The binder covers a patch of β-strands and neighbouring loops on class 1 collagenase from Hathewaya histolytica, a surface where exposed tyrosines lie among polar side chains. It is a minibinder of 70 residues that meets this patch with three strands and a helix.

Target sequence: GSPGIPGNEKLKEKENNDSSDKATVIPNFNTTMQGSLLGDDSRDYYSFEVKEEGEVNIELDKKDEFGVTWTLHPESNINDRITYGQVDGNKVSNKVKLRPGKYYLLVYKYSGSGNYELRVNK

Starting binder sequence: MEVEVEIDVEGDVVKVVAKEIDKEGKVVQKMRVKVPVENFEEFLRNFLGNDEEFERVMREFRRQLRRLRQ

Predicted complex (target, then binder):
Amino acid sequence: GSPGIPGNEKLKEKENNDSSDKATVIPNFNTTMQGSLLGDDSRDYYSFEVKEEGEVNIELDKKDEFGVTWTLHPESNINDRITYGQVDGNKVSNKVKLRPGKYYLLVYKYSGSGNYELRVNK
Amino acid sequence: MEVEVEIDVEGDVVKVVAKEIDKEGKVVQKMRVKVPVENFEEFLRNFLGNDEEFERVMREFRRQLRRLRQ
Repeated sequence: GSPGIPGNEKLKEKENNDSSDKATVIPNFNTTMQGSLLGDDSRDYYSFEVKEEGEVNIELDKKDEFGVTWTLHPESNINDRITYGQVDGNKVSNKVKLRPGKYYLLVYKYSGSGNYELRVNK
Repeated sequence: MEVEVEIDVEGDVVKVVAKEIDKEGKVVQKMRVKVPVENFEEFLRNFLGNDEEFERVMREFRRQLRRLRQ
């Protein structure tokens, strides 16, 4: 995807973002990321940076009927789960207060395959 | 924040309840999902990682599967 696109533009995930070191960078808050989890592609990693402490709203909208959720981790300890997506129909979301730093967001499927849109809003 | 997972294997589906627990032991959030039996281990590894809760829940999963085959 292209970094620095402001507002409501849609960006596609990088292919092969199935590990944290290959994460797709979300360039700005409020950017809609378009992703896919098809067949053996069961995991998508994203990263984003928080510059000022505040509440972040992470929203995943399913574009197909499938089981998908996400977990959020700080870069400082990738094994530390800060929170996870609450599944409610076609929406998988949560809110969390985050300190300045870099974070990894793991999106993964647990049933079927499909497309989704992901937004990290601040 | 600590997450505890409870499961109930019913046929080819695992009913999963994930509870988020604060440091005072209070349940602050619950999530309920249904995961196909064949996908459960991968789901759990993504959700919990390879920690003690993962191993505990996998033991329970295997126990419930054995019970269904009786």

All structures and shifts in binding described here come from computation, and none was checked by experiment.

At the start, the binder's strands lie against target Y84, Q86, V87 and Y110, while its first helix reaches target S42, R43, R81, Y84, Y108 and Y110. Each mutant is built from, and compared with, the working design, meaning the best sequence so far.

## Mutant 1: Q29L and F47L

With Q29L and F47L, the binder is about as likely to bind as before, by the model. On strand 3, L29 gives up hydrogen bonds to target Q86 and N94, but its backbone bonds to target Y84. In the helix, L47 keeps the contacts of phenylalanine, packing against target Y84 and bonding through its backbone to target R81. Gains and losses may cancel, and neither mutation is kept.

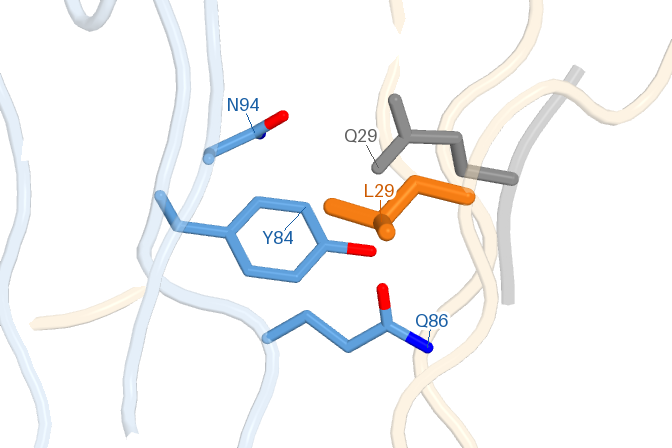
Q29L beside target Y84, Q86 and N94, with the old side chain gray, the new one orange and target residues blue. In every panel, a dashed line is a polar contact in that particular model; some don't hold up in repeat predictions, and the text doesn't count them.

## Mutant 2: M31N and L48A

M31N with L48A makes binding less likely in the model. Strand residue 31 shifts from target Y84 toward V87, gaining a hydrogen bond to its backbone, while helix residue 48 only grazes target R81 either way. Lost hydrophobic bulk at either position could be responsible.

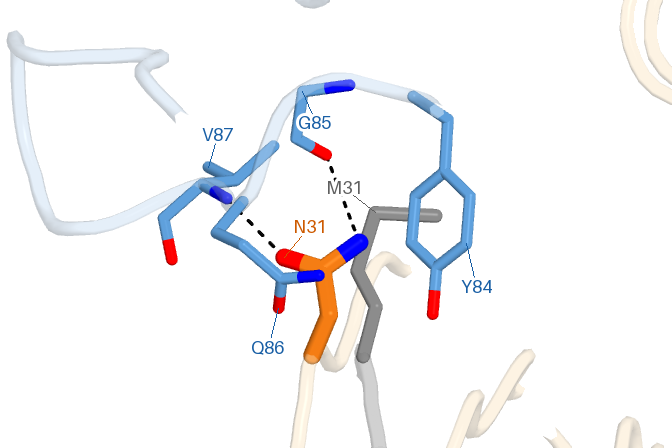
M31N near target Y84, Q86 and V87.

## Mutant 3: F43R and F47V

The model finds F43R with F47V far less likely to bind. The original helix phenylalanines rest on target tyrosines, F43 on Y108 and Y110, and F47 on Y84. The mutant cannot be placed reliably, so its contacts are unknown, but a charged chain and a short branched one plausibly cover those rings poorly.

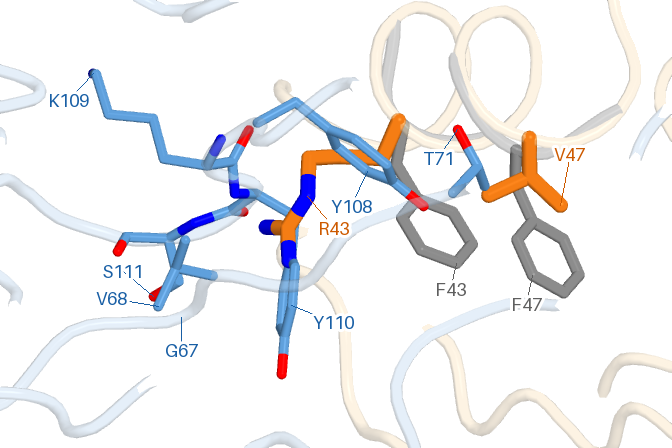
F43R and F47V laid onto the earlier pose, near target T71, Y108 and Y110.

## Mutant 4: Q29F and M31F

Q29F and M31F leave the modelled chance of binding about the same. F29 still touches target Q86 but cannot form the glutamine's hydrogen bonds, and F31 keeps target Y84 while losing Q86. Extra rings on strand 3 seem to bring no net benefit.

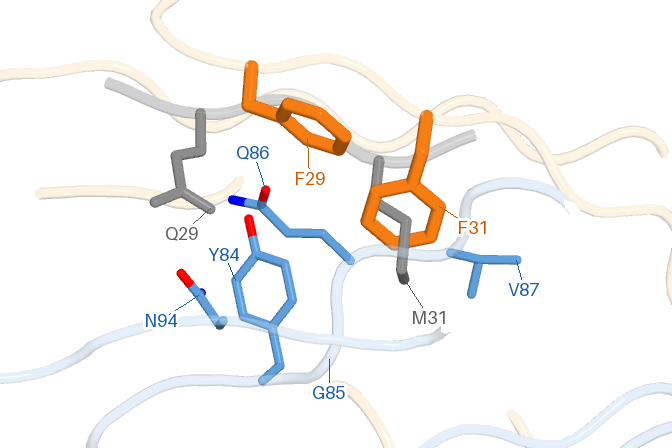
Q29F and M31F near target Y84, Q86, V87 and N94.

## Mutant 5: E42Q and F43Y

Carrying E42Q and F43Y, the binder is predicted to be less likely to bind. Q42 preserves the hydrogen bond to target S42, and Y43 still lies against target Y108 and Y110. The contacts do not explain the decline, which could stem from the lost charge or the added hydroxyl.

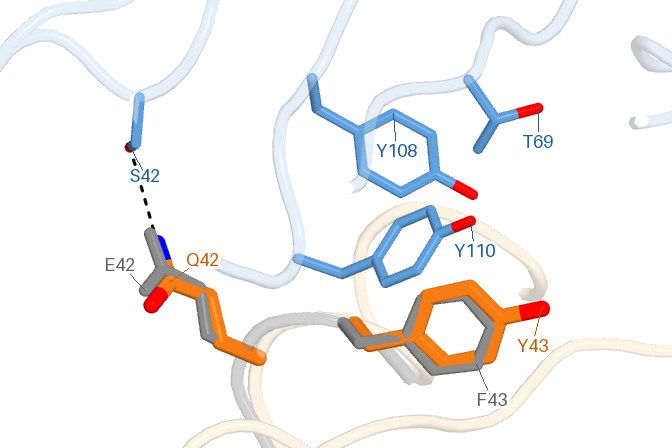
E42Q and F43Y with target S42, Y108 and Y110.

## Mutant 6: F43D and L48F

F43D plus L48F is much less likely to bind, by the model, and no dependable complex emerges. Binder L48 hardly reaches the target, whereas F43 covers target Y108 and Y110. A small, charged aspartate there is the likelier culprit, although the mutations are not tested apart.

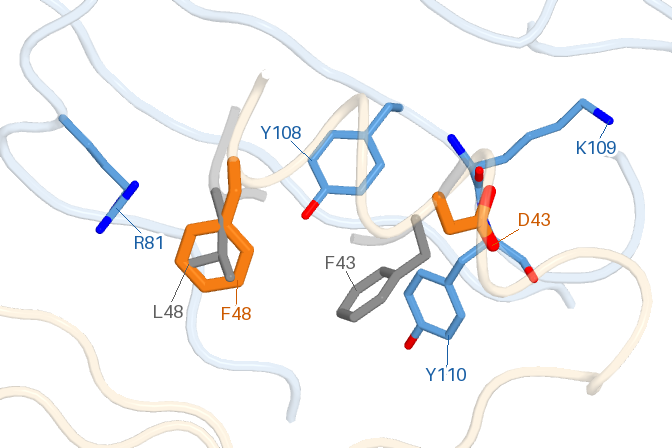
F43D and L48F superimposed on the earlier pose, with target R81, Y108 and Y110.

## Mutant 7: A18L and K30F

After A18L and K30F, predicted binding is no more or less likely. Both strand positions stay at the fringe of target Y84 and Q86 despite their new hydrophobic side chains. Such groups probably help only where they have a surface to rest against.

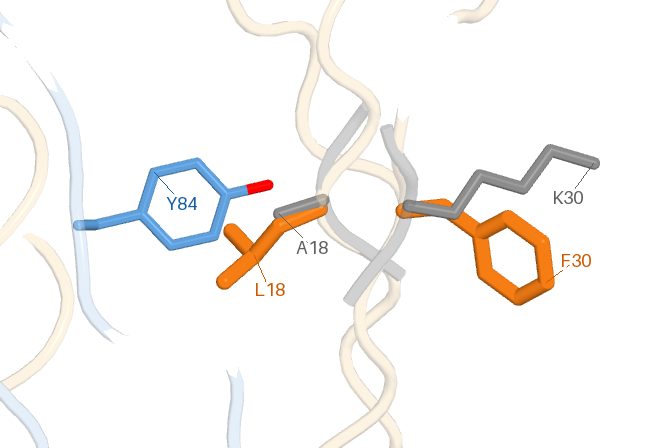
A18L and K30F near target Y84.

## Mutant 8: V3I and N39D

Together, V3I and N39D make the design far less likely to bind in the model. Beforehand, V3 on strand 1 touches target R81, and N39 in the helix bonds to the backbone of target Y110. The mutant's placement is uncertain. Aspartate cannot donate a hydrogen bond as asparagine can, which may matter, but the larger isoleucine could also contribute.

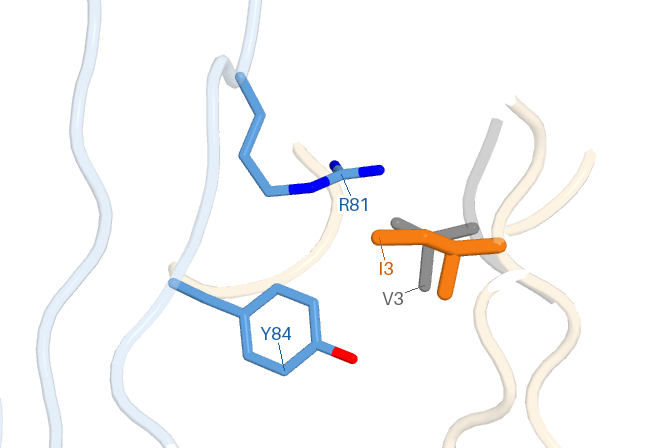
V3I with target R81 and Y84.

## Mutant 9: P36E and E42D

The model rates P36E with E42D about equally likely to bind. E36 touches target S111 as proline does, while the shorter D42 loses the hydrogen bond to target S42. That bond appears dispensable, though new packing by binder M1 and N39 may compensate.

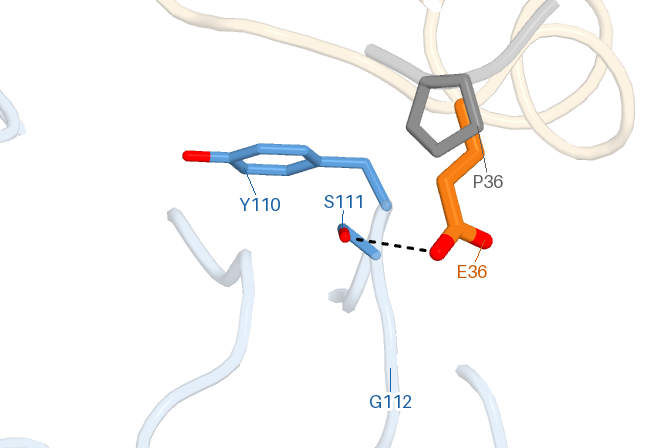
P36E beside target Y110, S111 and G112.

## Mutant 10: F43S and F47I

F43S and F47I yield a binder predicted to be much less likely to bind. It finds no convincing position on the target. Serine is probably too small to replace a ring against target Y108 and Y110, and isoleucine may fit target Y84 less well than leucine does in mutant 1.

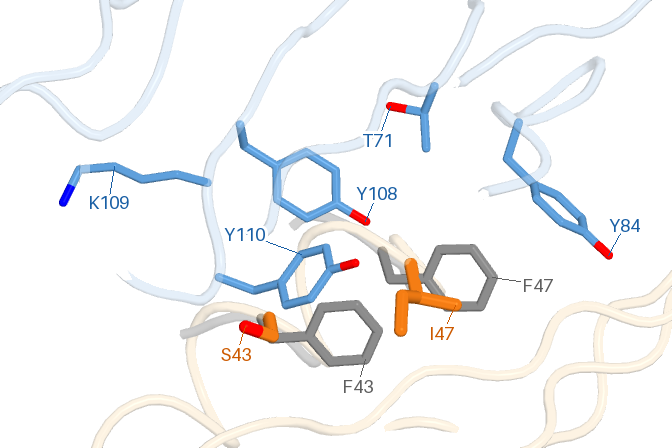
F43S and F47I laid onto the earlier pose, with target Y84, Y108 and Y110.

## Mutant 11: M31L and N46L

With M31L and N46L, the computed likelihood of binding is essentially unchanged. L31 moves from target Y84 and Q86 to V87. In the helix, L46 trades a hydrogen bond to target R43 for packing against target L106 and a backbone bond to target R81. The exchange looks even, and the starting sequence remains the working design.

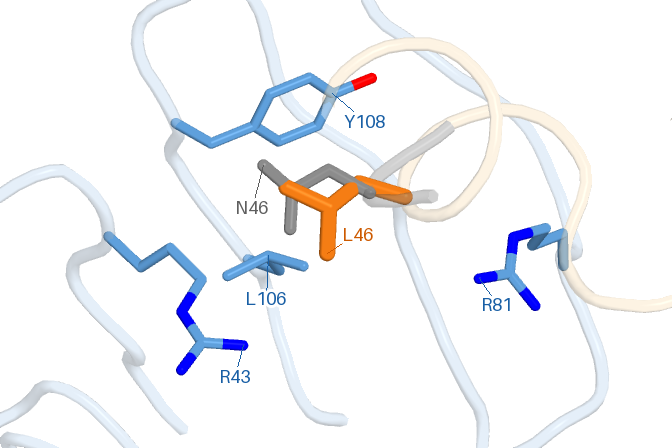
N46L among target R43, R81, L106 and Y108.

## Mutant 12: M31Y and L48D

M31Y combined with L48D is far less likely to bind, by the model, and gives no trustworthy pose. Binder position 31, beside target Y84 and Q86, accepts a ring in mutant 4, so suspicion falls on the new hydroxyl or on D48. Since L48 scarcely meets the target, it may instead support the binder's own fold.

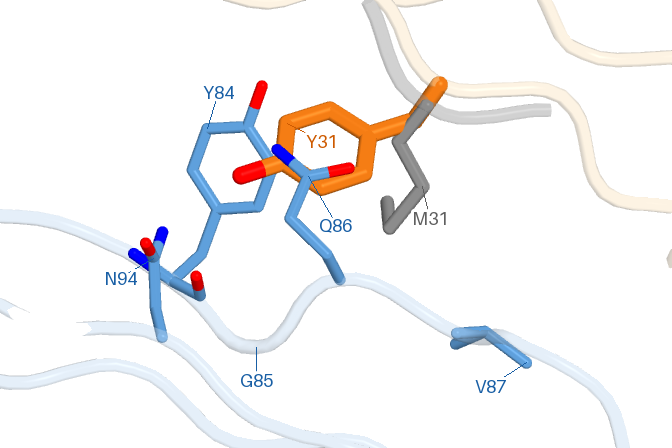
M31Y superimposed on the earlier pose, near target Y84, Q86 and V87.

## Mutant 13: K30E and M31G

K30E and M31G make the binder more likely to bind, according to the model. E30, like the lysine, only brushes target Q86, and G31 gives up the methionine's packing on target Y84 and Q86. Binder N46 lets go of target R43 and gains a backbone bond to target R81, but that also happens in mutant 1 without benefit. The contacts offer no clear explanation, though removing a side chain might let the strand settle more comfortably. Both mutations enter the working design.

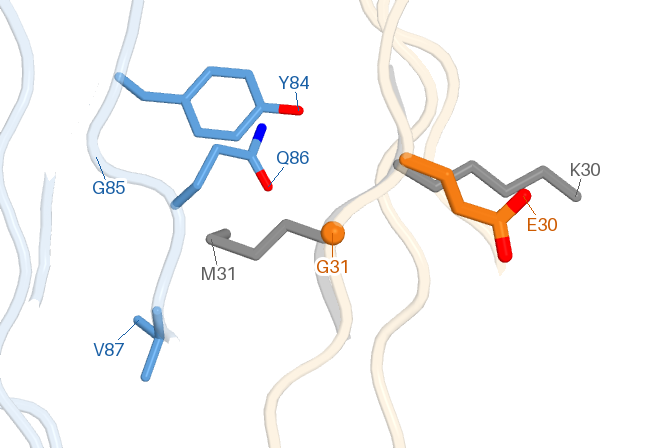
K30E and M31G beside target Y84, G85, Q86 and V87.

## Mutant 14: E30F and G31V

E30F and G31V leave the new working design less likely to bind in the model. V31 restores packing on target Y84, while F30 remains at the margin of target Q86. An added contact is therefore no guarantee of a better prediction, and E30 and G31 stay.

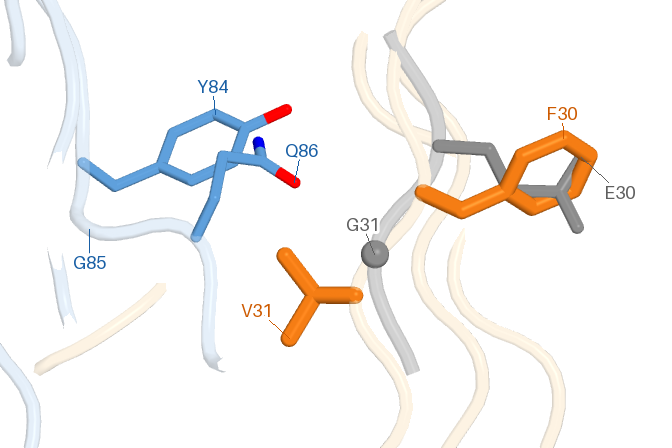
E30F and G31V with target Y84, G85 and Q86.

## Mutant 15: N46W and F47T

Pairing N46W with F47T makes modelled binding far less likely. In the working design, N46 sits against target L106 and Y108, and F47 against target Y84. No reliable arrangement is found for the mutant. Tryptophan may crowd its site, and threonine may be too small and polar to cover the tyrosine.

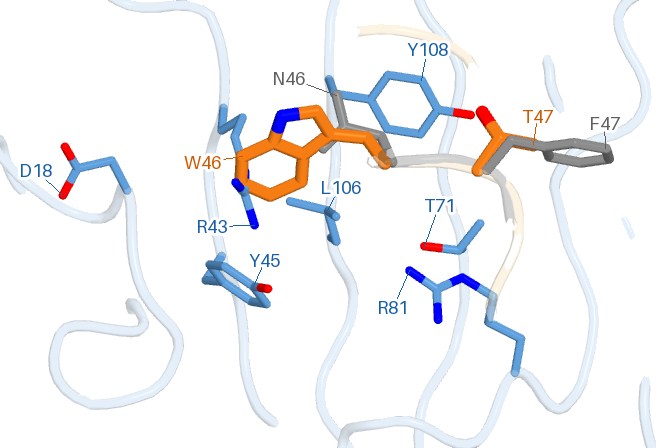
N46W and F47T laid onto the earlier pose, near target R43, R81, L106 and Y108.

## Mutant 16: E20Q and Q29N

With E20Q and Q29N, the model judges the binder more likely to bind. On strand 2, Q20 keeps its contacts with target T83 and Y84 and adds a hydrogen bond to the backbone of target I82, plausibly because an amide can donate where glutamate cannot. The shorter N29 leaves target Q86 and N94 to bond with target T83 and Y84. Binder M1 also gains a backbone-to-backbone bond with target R81.

The pair seems to concentrate hydrogen bonding along one target strand, though neither mutation can be credited alone. Both join the working design.

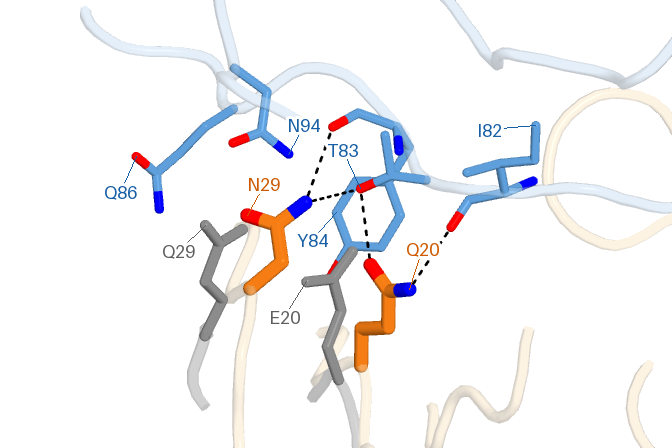
E20Q and Q29N with target I82, T83, Y84, Q86 and N94.

## Mutant 17: K34Q and F43W

The K34Q and F43W mutant is less likely to bind, by the model. Strand residue 34 stays peripheral to target Y110, and W43 keeps the packing on target Y108 and Y110. The contacts reveal no cause, but alongside mutant 5 the result suggests that this site prefers phenylalanine to other rings.

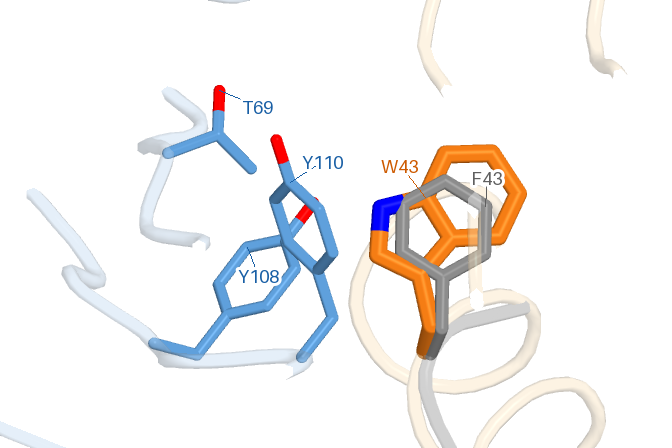
F43W beside target T69, Y108 and Y110.

## Mutant 18: M1E and F47Y

M1E with F47Y is predicted to be much less likely to bind, and its pose is unresolved. In the working design, M1 lies along target R81 through Y84, and F47 also touches Y84. Either a new charge or a new hydroxyl could be costly to bury there.

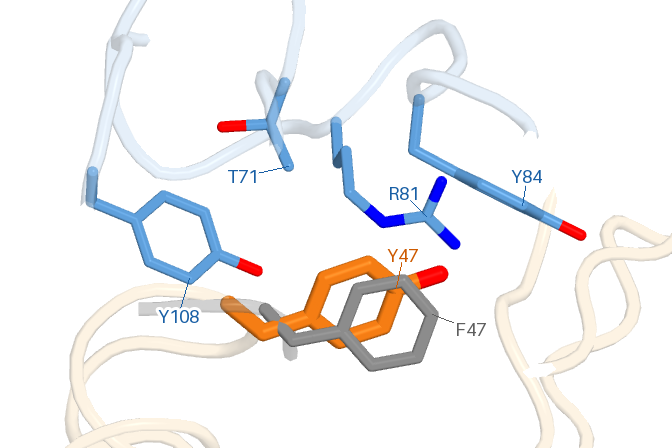
F47Y among target T71, R81, Y84 and Y108.

## Mutant 19: F47Y and L48K

Combining F47Y with L48K leaves the binder far less likely to bind in the model, with no credible complex. Both mutations add polarity to the helix near target R81 and Y84. F47Y is shared with the previous mutant, which casts doubt on tyrosine here, but every mutant that replaces binder L48 also fares worse.

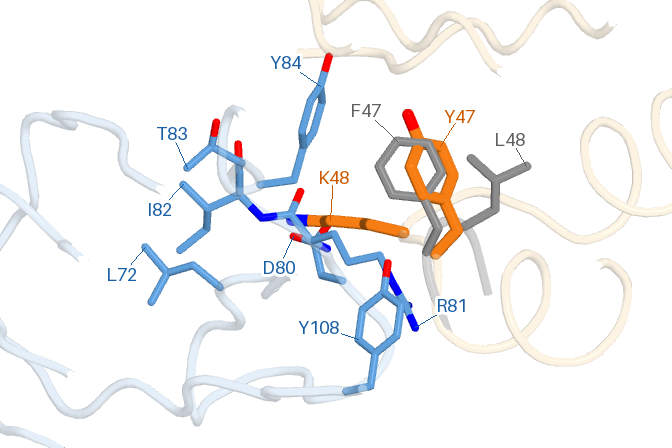
F47Y and L48K superimposed on the earlier pose, near target R81, Y84 and Y108.

## What this target wants

The best design overall is mutant 16, which carries E20Q, Q29N, K30E and M31G. By the model, it is far more likely to bind than the starting sequence, and its interface is predicted with confidence.

Final binder sequence: MEVEVEIDVEGDVVKVVAKQIDKEGKVVNEGRVKVPVENFEEFLRNFLGNDEEFERVMREFRRQLRRLRQ

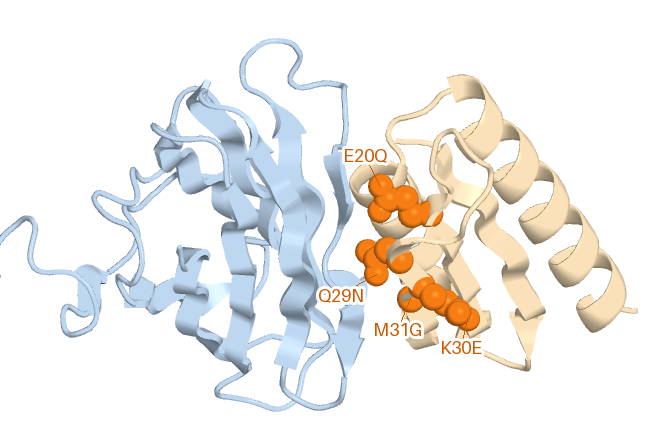
The final complex, with the target pale blue, the binder pale orange and side chains that differ from the start as orange spheres.

The predictions favor hydrophobic cover for the target's tyrosines. Phenylalanine is preferred at binder position 43, against target Y108 and Y110, with binder V33 and V35 also meeting Y110. Binder position 47 covers target Y84 with phenylalanine, and leucine appears tolerated.

Along target R81 to Y84, they favor hydrogen bonding from the neutral amides of binder Q20 and N29, with M1 packed alongside. Glutamate and glycine are favored as a pair at binder positions 30 and 31, where large hydrophobic groups bring no predicted gain.

The predictions argue against small, charged or alternative aromatic residues at binder position 43, polar or β-branched ones at 47, and replacing L48. They also favor keeping binder N39, which bonds to the backbone of target Y110. Each of these cautions rests on paired mutations, so the firmest are those that recur: keep binder F43, F47 and L48.